The target was pyridoxamine 5'-phosphate oxidase from Heliobacterium, or possibly one domain of it.

Target sequence: MKEAIEFLNAHKTGCFATVENGKPRVRPWAFMLEDGGKFWFCTANNKDVYRQLKENPHMEFTSWEVFTIFRISGEVKFSQDIEMKKKILEENPGLKSLYGANDPVFEIFYLEHGNISFAGKTYEF

The starting design, a 69-residue minibinder: GPRKDRIIDHIANSDEHVESFFILIKQFMGNVPKLYSAEEIKAITDLEERKRVVEEMIDEYVEDYILNQ

Predicted structure:
């Protein structure tokens, strides 16, 4: 699993799938960081992803390099942790163009449990 | 809308945020935007003109990503 996390940190941009009324939705998205076994993402609370995840917390994120594919899936939880918001902005500096840590529209969420698929192996966490 | 206007203001009012905006665009485009460079935007001293250029960049490259999804 260490190699899968290293791959994810090297390939943060990919596609993010959610559920809306029983149907799949997918769009380009970015992984933020892994810390203490939690995999963090973010959104604005006025976007479709926020509404979709609040209604149904199931997601999948995929990123890749040529034919090497990473996938992670599970049920997300939202967090109000201001120190984690600051850490996310520090580690993903492009986000500073969209958010300050105290911006009320800035929402962070994480997977603590789920499945990772990488390099022909599956990990439950 | 109001969120778009806030993002335009946020980017235009800081050279650091202009730099951050280009990091964001490059992350999703995979190459350097051609419409304006960060240096060109930072050289615009008139705030209303800088906002207009920032809005044009958003419209060209990232509007759907940052506002709709």
């Amino acid at each position: 699993m260490k190699e899968a996390i290293e791959f994810l940190n090297a390939h943060k941009t990919g596609c993010f799938a959610t559920v809306e009324n029983g149907k799949p939705r997918v769009r380009p998205w970015a992984f933020m960081l892994e810390d203490g076994g939690k995999f963090w993402f973010c959104t604005a609370n006025n976007k479709d992803v926020y509404r979709q995840l609040k209604e149904n917390p199931h997601m999948e994120f995929t990123s890749w390099e040529v034919f090497t594919i990473f996938r992670i899936s599970g049920e997300v939880k939202f967090s109000q942790d201001i120190e984690m918001k600051k850490k996310i902005l520090e580690e993903n500096p492009g986000l500073k163009s969209l958010y300050g840590a105290n911006d009320p529209v800035f929402e962070i969420f994480y997977l603590e449990h789920g499945n990772i698929s990488f390099a022909g192996k599956t990990y439950e966490f | 809308g109001p969120r778009k206007d806030r993002i335009i203001d946020h980017i235009a009012n800081s050279d650091e945020h202009v730099e951050s905006f280009f990091i964001l665009i490059k992350q999703f485009m995979g190459n350097v935007p051609k419409l304006y460079s960060a240096e060109e935007i930072k050289a615009i001293t008139d705030l209303e003109e800088r906002k207009r250029v920032v809005e044009e960049m958003i419209d060209e490259y990232v509007e759907d990503y940052i506002l709709n999804q």

The site on the target combined a helical stretch from Pro93 to Leu98, loop residues including Thr13, Trp29, Lys47, Tyr99 and Asp103, strand residues Arg27 and Pro28, and helical Asp48 and Val49. The binder met it with helices 1, 2 and 4 and its C-terminus. Nothing here was measured: every structure and every effect on binding was a computed prediction.

## Mutant 1: R3Q

Predicted binding strength for R3Q was lower than for the running best, the starting design. In binder helix 1, Arg3 had only grazed the target around Asn46, Leu98 and Tyr99, and Gln3 was similarly peripheral. Binder His10 gained contact with target Leu98, but binder Tyr65 lost its backbone hydrogen bond to target Lys47, a possible cause of the decline.

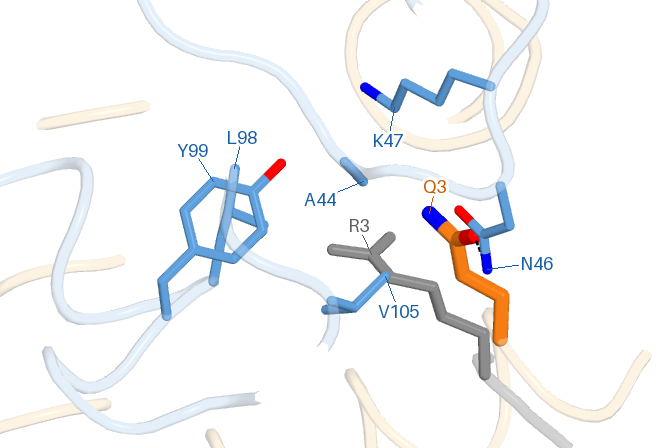
R3Q near target Asn46, Lys47 and Leu98, with the old side chain gray, the new one orange and target residues blue. Dashes in these pictures mark polar contacts in a single prediction; the text goes by what most predictions agree on, which may be fewer bonds.

## Mutant 2: R3Q and H10R

With R3Q and H10R together, modelled affinity rose. In helix 1, His10 had hydrogen-bonded to the target's Lys96 backbone and touched Ser97. The longer Arg10 bonded to the backbones of both Lys96 and Tyr99 and lay against Leu98 and Tyr99. Binder Gln3 settled against target Asn46, and binder Arg6 gained a hydrogen bond to the target's Leu98 backbone.

Since R3Q alone had fared worse, the gain pointed to Arg10, whose guanidinium group can donate to several backbone carbonyls at once. This mutant became the running best.

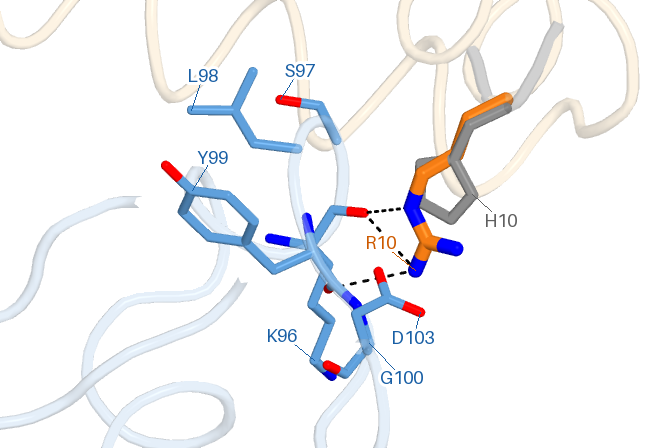
H10R beside target Lys96, Ser97, Leu98 and Tyr99.

## Mutant 3: Q3A

Basically, Q3A moved predicted binding nowhere. Gln3 had rested against target Asn46, which alanine hardly reached, so that contact seemed to contribute little. The running best kept Gln3.

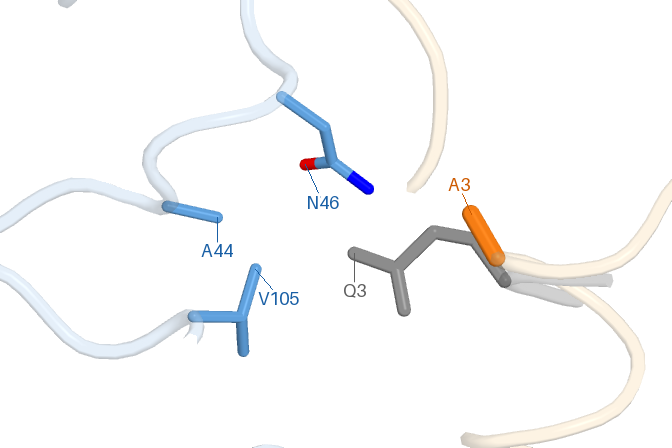
Q3A near target Ala44, Asn46 and Val105.

## Mutant 4: R10A and F21N

R10A with F21N, compared with the running best, produced far looser computed binding. The mutant could not be placed reliably on the target. Alanine cannot make Arg10's side-chain hydrogen bonds, while Phe21 in binder helix 2 had only brushed target Ser97. Losing arginine was a plausible cause, but a polar replacement for Phe21 might also have unsettled the binder's fold.

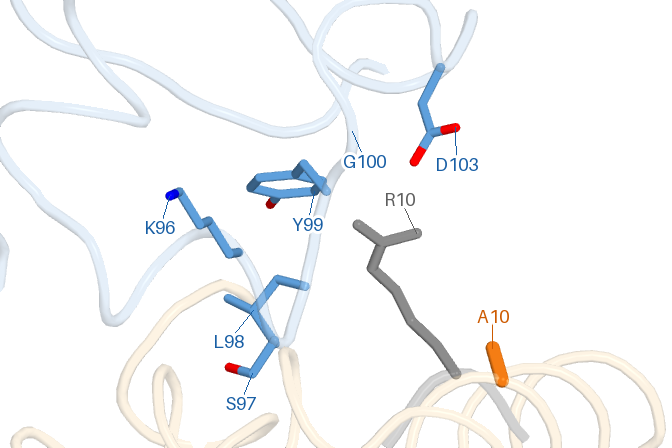
R10A, laid onto the earlier design's pose, near target Lys96, Leu98 and Tyr99.

## Mutant 5: Y65F

The short version for Y65F: likely no change in predicted binding. Tyr65, in binder helix 4, had lain against target Pro28 and Trp29. Phe65 lost that packing but kept the backbone hydrogen bond to target Lys47, and binder Gln3 left target Asn46. The tyrosine's hydroxyl and ring contacts apparently added little, and the running best was unchanged.

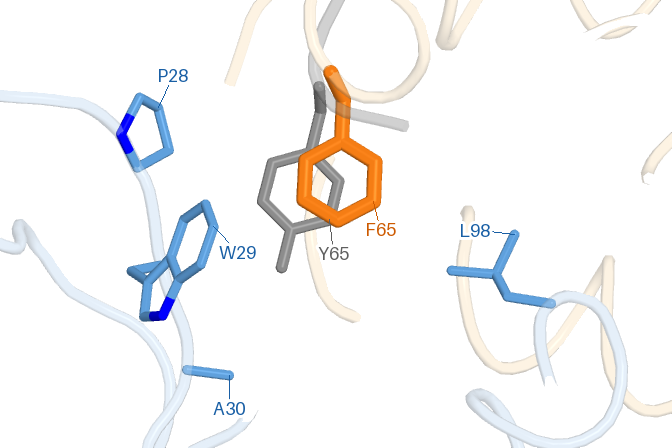
Y65F beside target Pro28, Trp29 and Ala30.

## Mutant 6: I7R and I66V

With I7R and I66V, the modelled binder appeared to hold the target far less tightly. Ile7 in helix 1 and Ile66 in helix 4 had both leaned on target Leu98. Arg7 still touched it but brought a positive charge close to target Lys47. The smaller Val66 scarcely reached Leu98 and lacked Ile66's backbone hydrogen bond to Lys47. Binder Gln3, Ile11 and Gln69 also lost contacts. Repulsion and thinner hydrophobic packing could both have contributed.

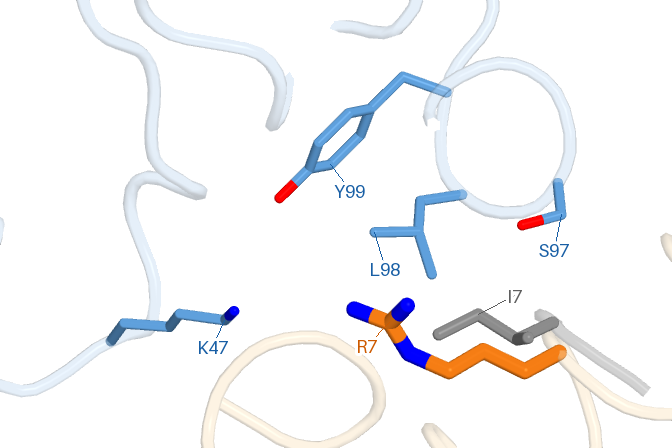
I7R near target Lys47, Ser97 and Leu98.

## Mutant 7: R10K

Computed binding strength for R10K came out lower than for the running best. Lys10 lay along target Ser97, Leu98 and Tyr99 but made neither of arginine's hydrogen bonds, and binder Gln3 lost its contact with target Asn46. Charge alone seemed insufficient here, probably because a single amine could not span the backbone sites as guanidinium did.

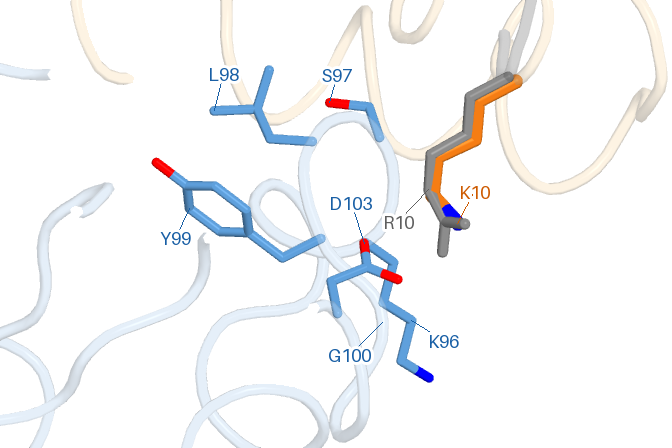
R10K beside target Lys96, Ser97, Leu98 and Tyr99.

## Mutant 8: R10Y

When the binder carried R10Y, its predicted affinity fell sharply. No dependable bound arrangement emerged, so there were no new contacts to inspect. A rigid ring with one hydroxyl presumably could not replace arginine's flexible reach to the target's Lys96 and Tyr99 backbones.

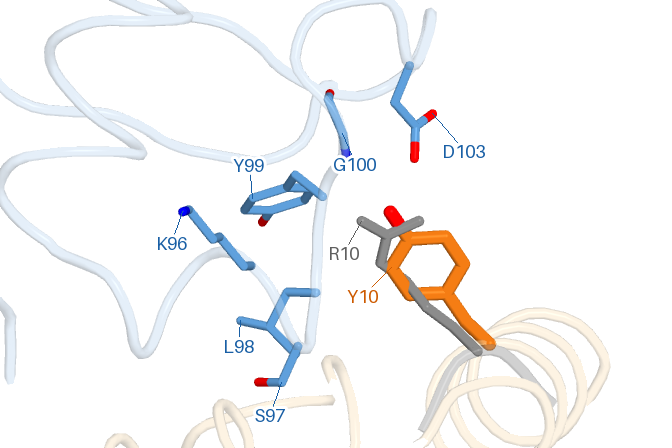
R10Y near target Lys96, Tyr99 and Asp103.

## Mutant 9: I7L and R10P

I7L with R10P pushed modelled binding steeply downward. The binder's position on the target became uncertain. Leucine preserved the hydrophobic character that Ile7 had offered target Leu98, whereas proline removed Arg10's hydrogen-bond donors and tends to break helices. Proline was the likelier culprit, although neither substitution was tested alone.

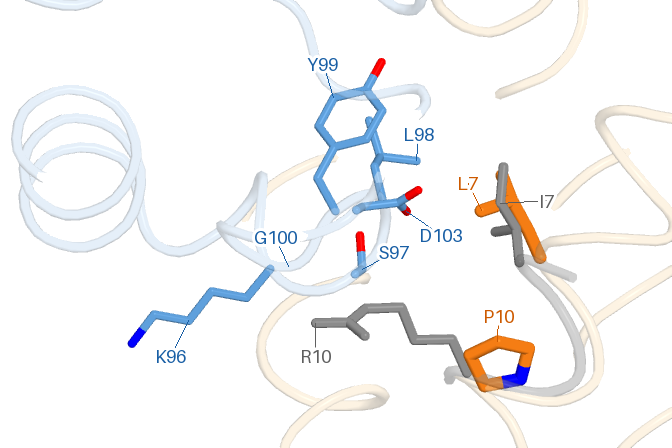
R10P and I7L near target Lys96, Ser97, Leu98 and Tyr99.

## Mutant 10: R10H and Y65D

R10H and Y65D, set against the running best, gave much looser predicted binding. Again the complex had no trustworthy geometry. Restoring histidine gave up arginine's reach to target Tyr99, while aspartate put a charge where tyrosine had met the nonpolar rings of target Pro28 and Trp29. The starting design had docked with His10, so Asp65 may have added to the damage.

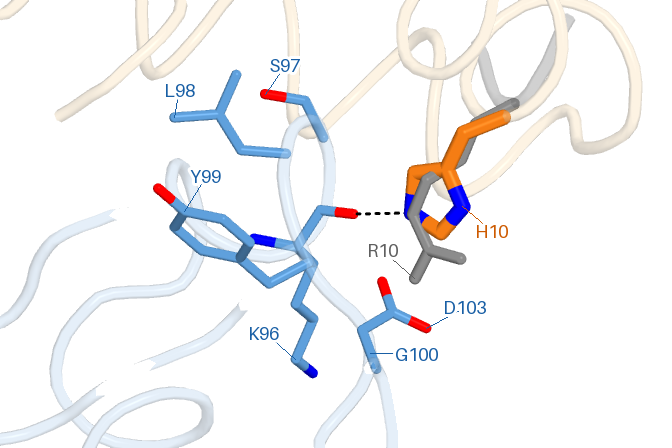
R10H near target Lys96, Ser97 and Tyr99.

## Mutant 11: K34L

The short version for K34L: likely better binding, by prediction. Position 34 sat in a binder loop, and neither lysine nor leucine made lasting contact with the target, so the interface did not explain the gain. An effect on the binder's own conformation was conceivable. The running best now carried K34L along with R3Q and H10R.

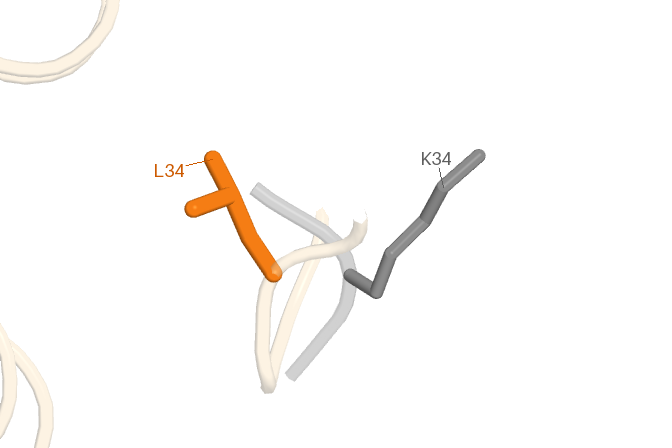
K34L, with no target residue close enough to be drawn.

## Mutant 12: Y65I

With Y65I, the binder appeared to bind much more tightly in the model. In the running best, Tyr65 had touched target Trp29. Ile65 nestled against both Pro28 and Trp29 and kept the backbone hydrogen bond to Lys47, while binder Gln69 gained a hydrogen bond to target Arg27.

Phenylalanine had earlier brought no gain, so shape seemed to matter beyond hydrophobicity. A compact, branched side chain may have seated the end of helix 4 better than a ring. Y65I joined the running best.

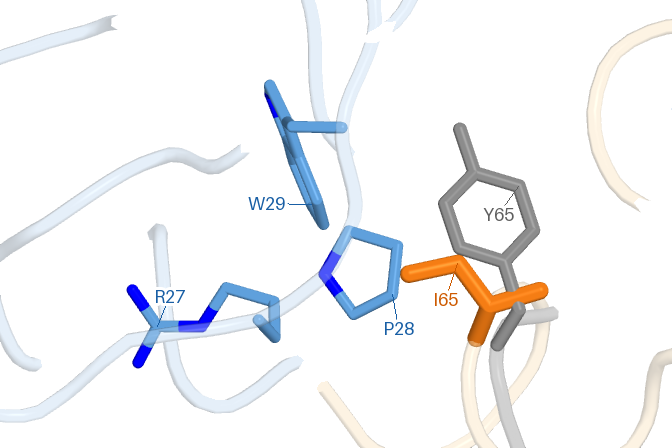
Y65I beside target Arg27, Pro28 and Trp29.

## Mutant 13: R6N and I65F

Binding strength for R6N with I65F was predicted to be lower than for the running best. Arg6, in helix 1, had formed a salt bridge with target Asp103 and a hydrogen bond to the Leu98 backbone; the short, neutral Asn6 held neither. Phe65 touched target Pro28 but lost Trp29 and the bond to Lys47.

Binder Gln3, Phe21 and Ile66 gained contacts, but binder Arg10 and Ile66 came away from target Leu98, and binder Asn68 lost its backbone bond to target Asp48. Either substitution could have caused the decline.

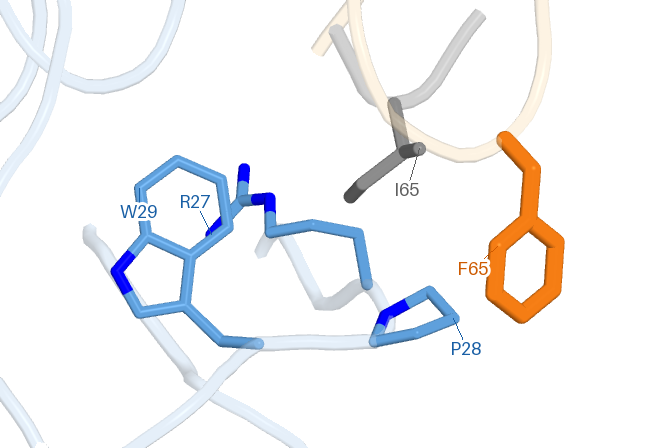
I65F beside target Arg27, Pro28 and Trp29.

## Mutant 14: H17Y

Once the binder carried H17Y, its computed affinity dropped a long way. Both histidine and tyrosine at this helix 2 position rested against target Lys96, so the local contact explained little. Elsewhere, binder Arg10 lost target Leu98, and binder Asn68 and Gln69 lost hydrogen bonds to target Asp48 and Arg27, respectively. The larger ring may have shifted the whole binder.

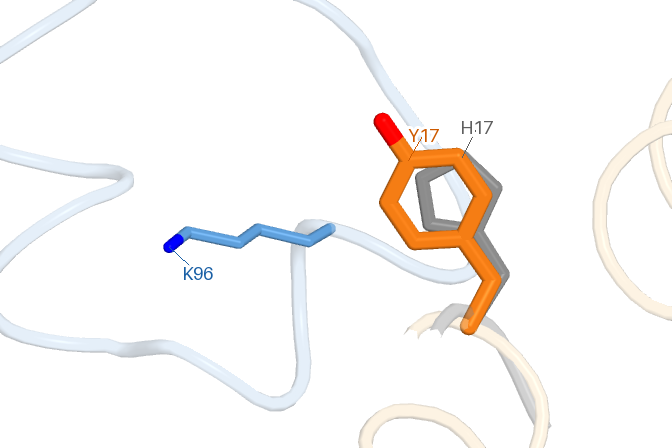
H17Y beside target Lys96.

## Mutant 15: I7E

Basically, I7E drove predicted binding far downward. Glu7 still touched target Leu98, but placed a carboxylate against a hydrophobic side chain, probably at a cost in lost hydration. Binder His17, Ile65 and Asn68 lost contacts, and gains at binder Gln3, Phe28 and Ile66 did not compensate. Together with the mutant containing I7R, this suggested that position 7 suited neither charge.

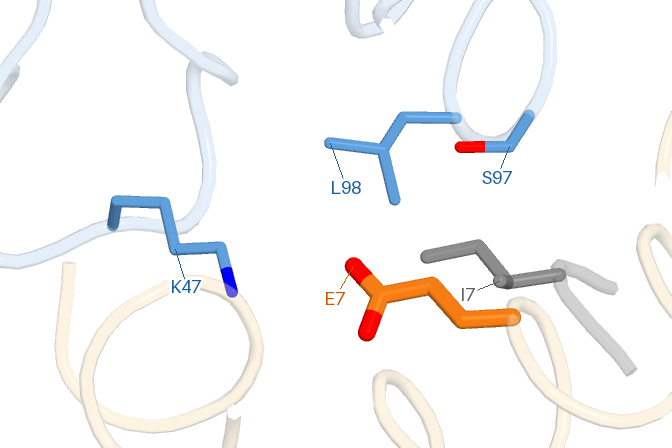
I7E near target Lys47, Ser97 and Leu98.

## Mutant 16: L67K

L67K, compared with the running best, produced far looser modelled binding. Leu67 in helix 4 had only skimmed target Asn46 and Lys47, and Lys67 made no persistent contact. However, binder Asn68 and Gln69 both lost their backbone hydrogen bonds to target Asp48. Leucine may have held the binder's C-terminus in place, or lysine may have been repelled by target Lys47.

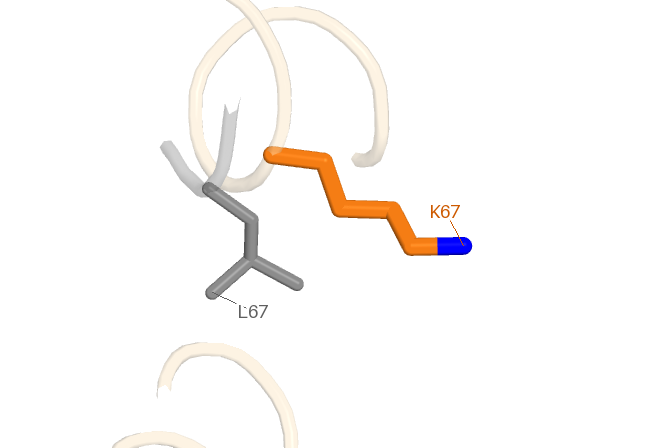
L67K, with no target residue close enough to be drawn.

## What the predictions favored

The overall best was mutant 12, carrying R3Q, H10R, K34L and Y65I. It had a confidently modelled interface and was predicted to bind far better than the starting design.

Final sequence: GPQKDRIIDRIANSDEHVESFFILIKQFMGNVPLLYSAEEIKAITDLEERKRVVEEMIDEYVEDIILNQ

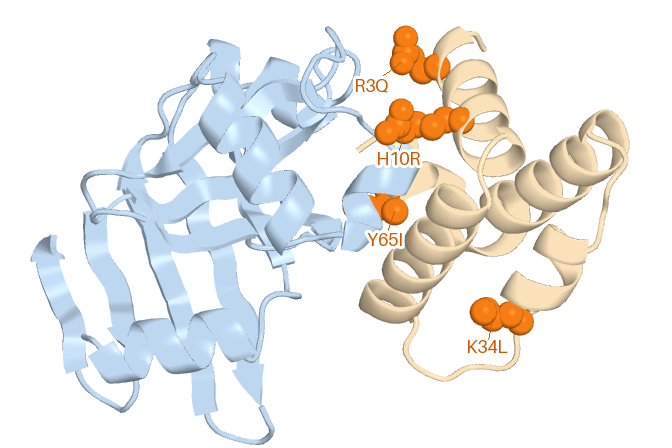
The final complex, with the target pale blue, the binder pale orange and side chains that differ from the start as orange spheres.

The predictions favored arginine at binder position 10, bonding to the target's Lys96 and Tyr99 backbones, with binder Arg6 alongside reaching target Leu98 and Asp103. They favored hydrophobic cover for target Leu98, supplied by binder Ile7, Leu24 and Ile66, and a branched aliphatic residue at binder position 65 against target Pro28 and Trp29. Binder Asn68 and Gln69 secured that end through backbone bonds to target Asp48 and, for Gln69, Val49.

Binder Ser20, Ile23, Gln27 and Phe28 added contacts around target Pro93 and Thr13 but were never varied. Binder position 3 accepted glutamine or alanine, and leucine was preferred at 34 for reasons the contacts did not reveal. In the binder, the predictions argued against replacing Arg10, even with lysine, and against charge at position 7, tyrosine at 17 and lysine at 67.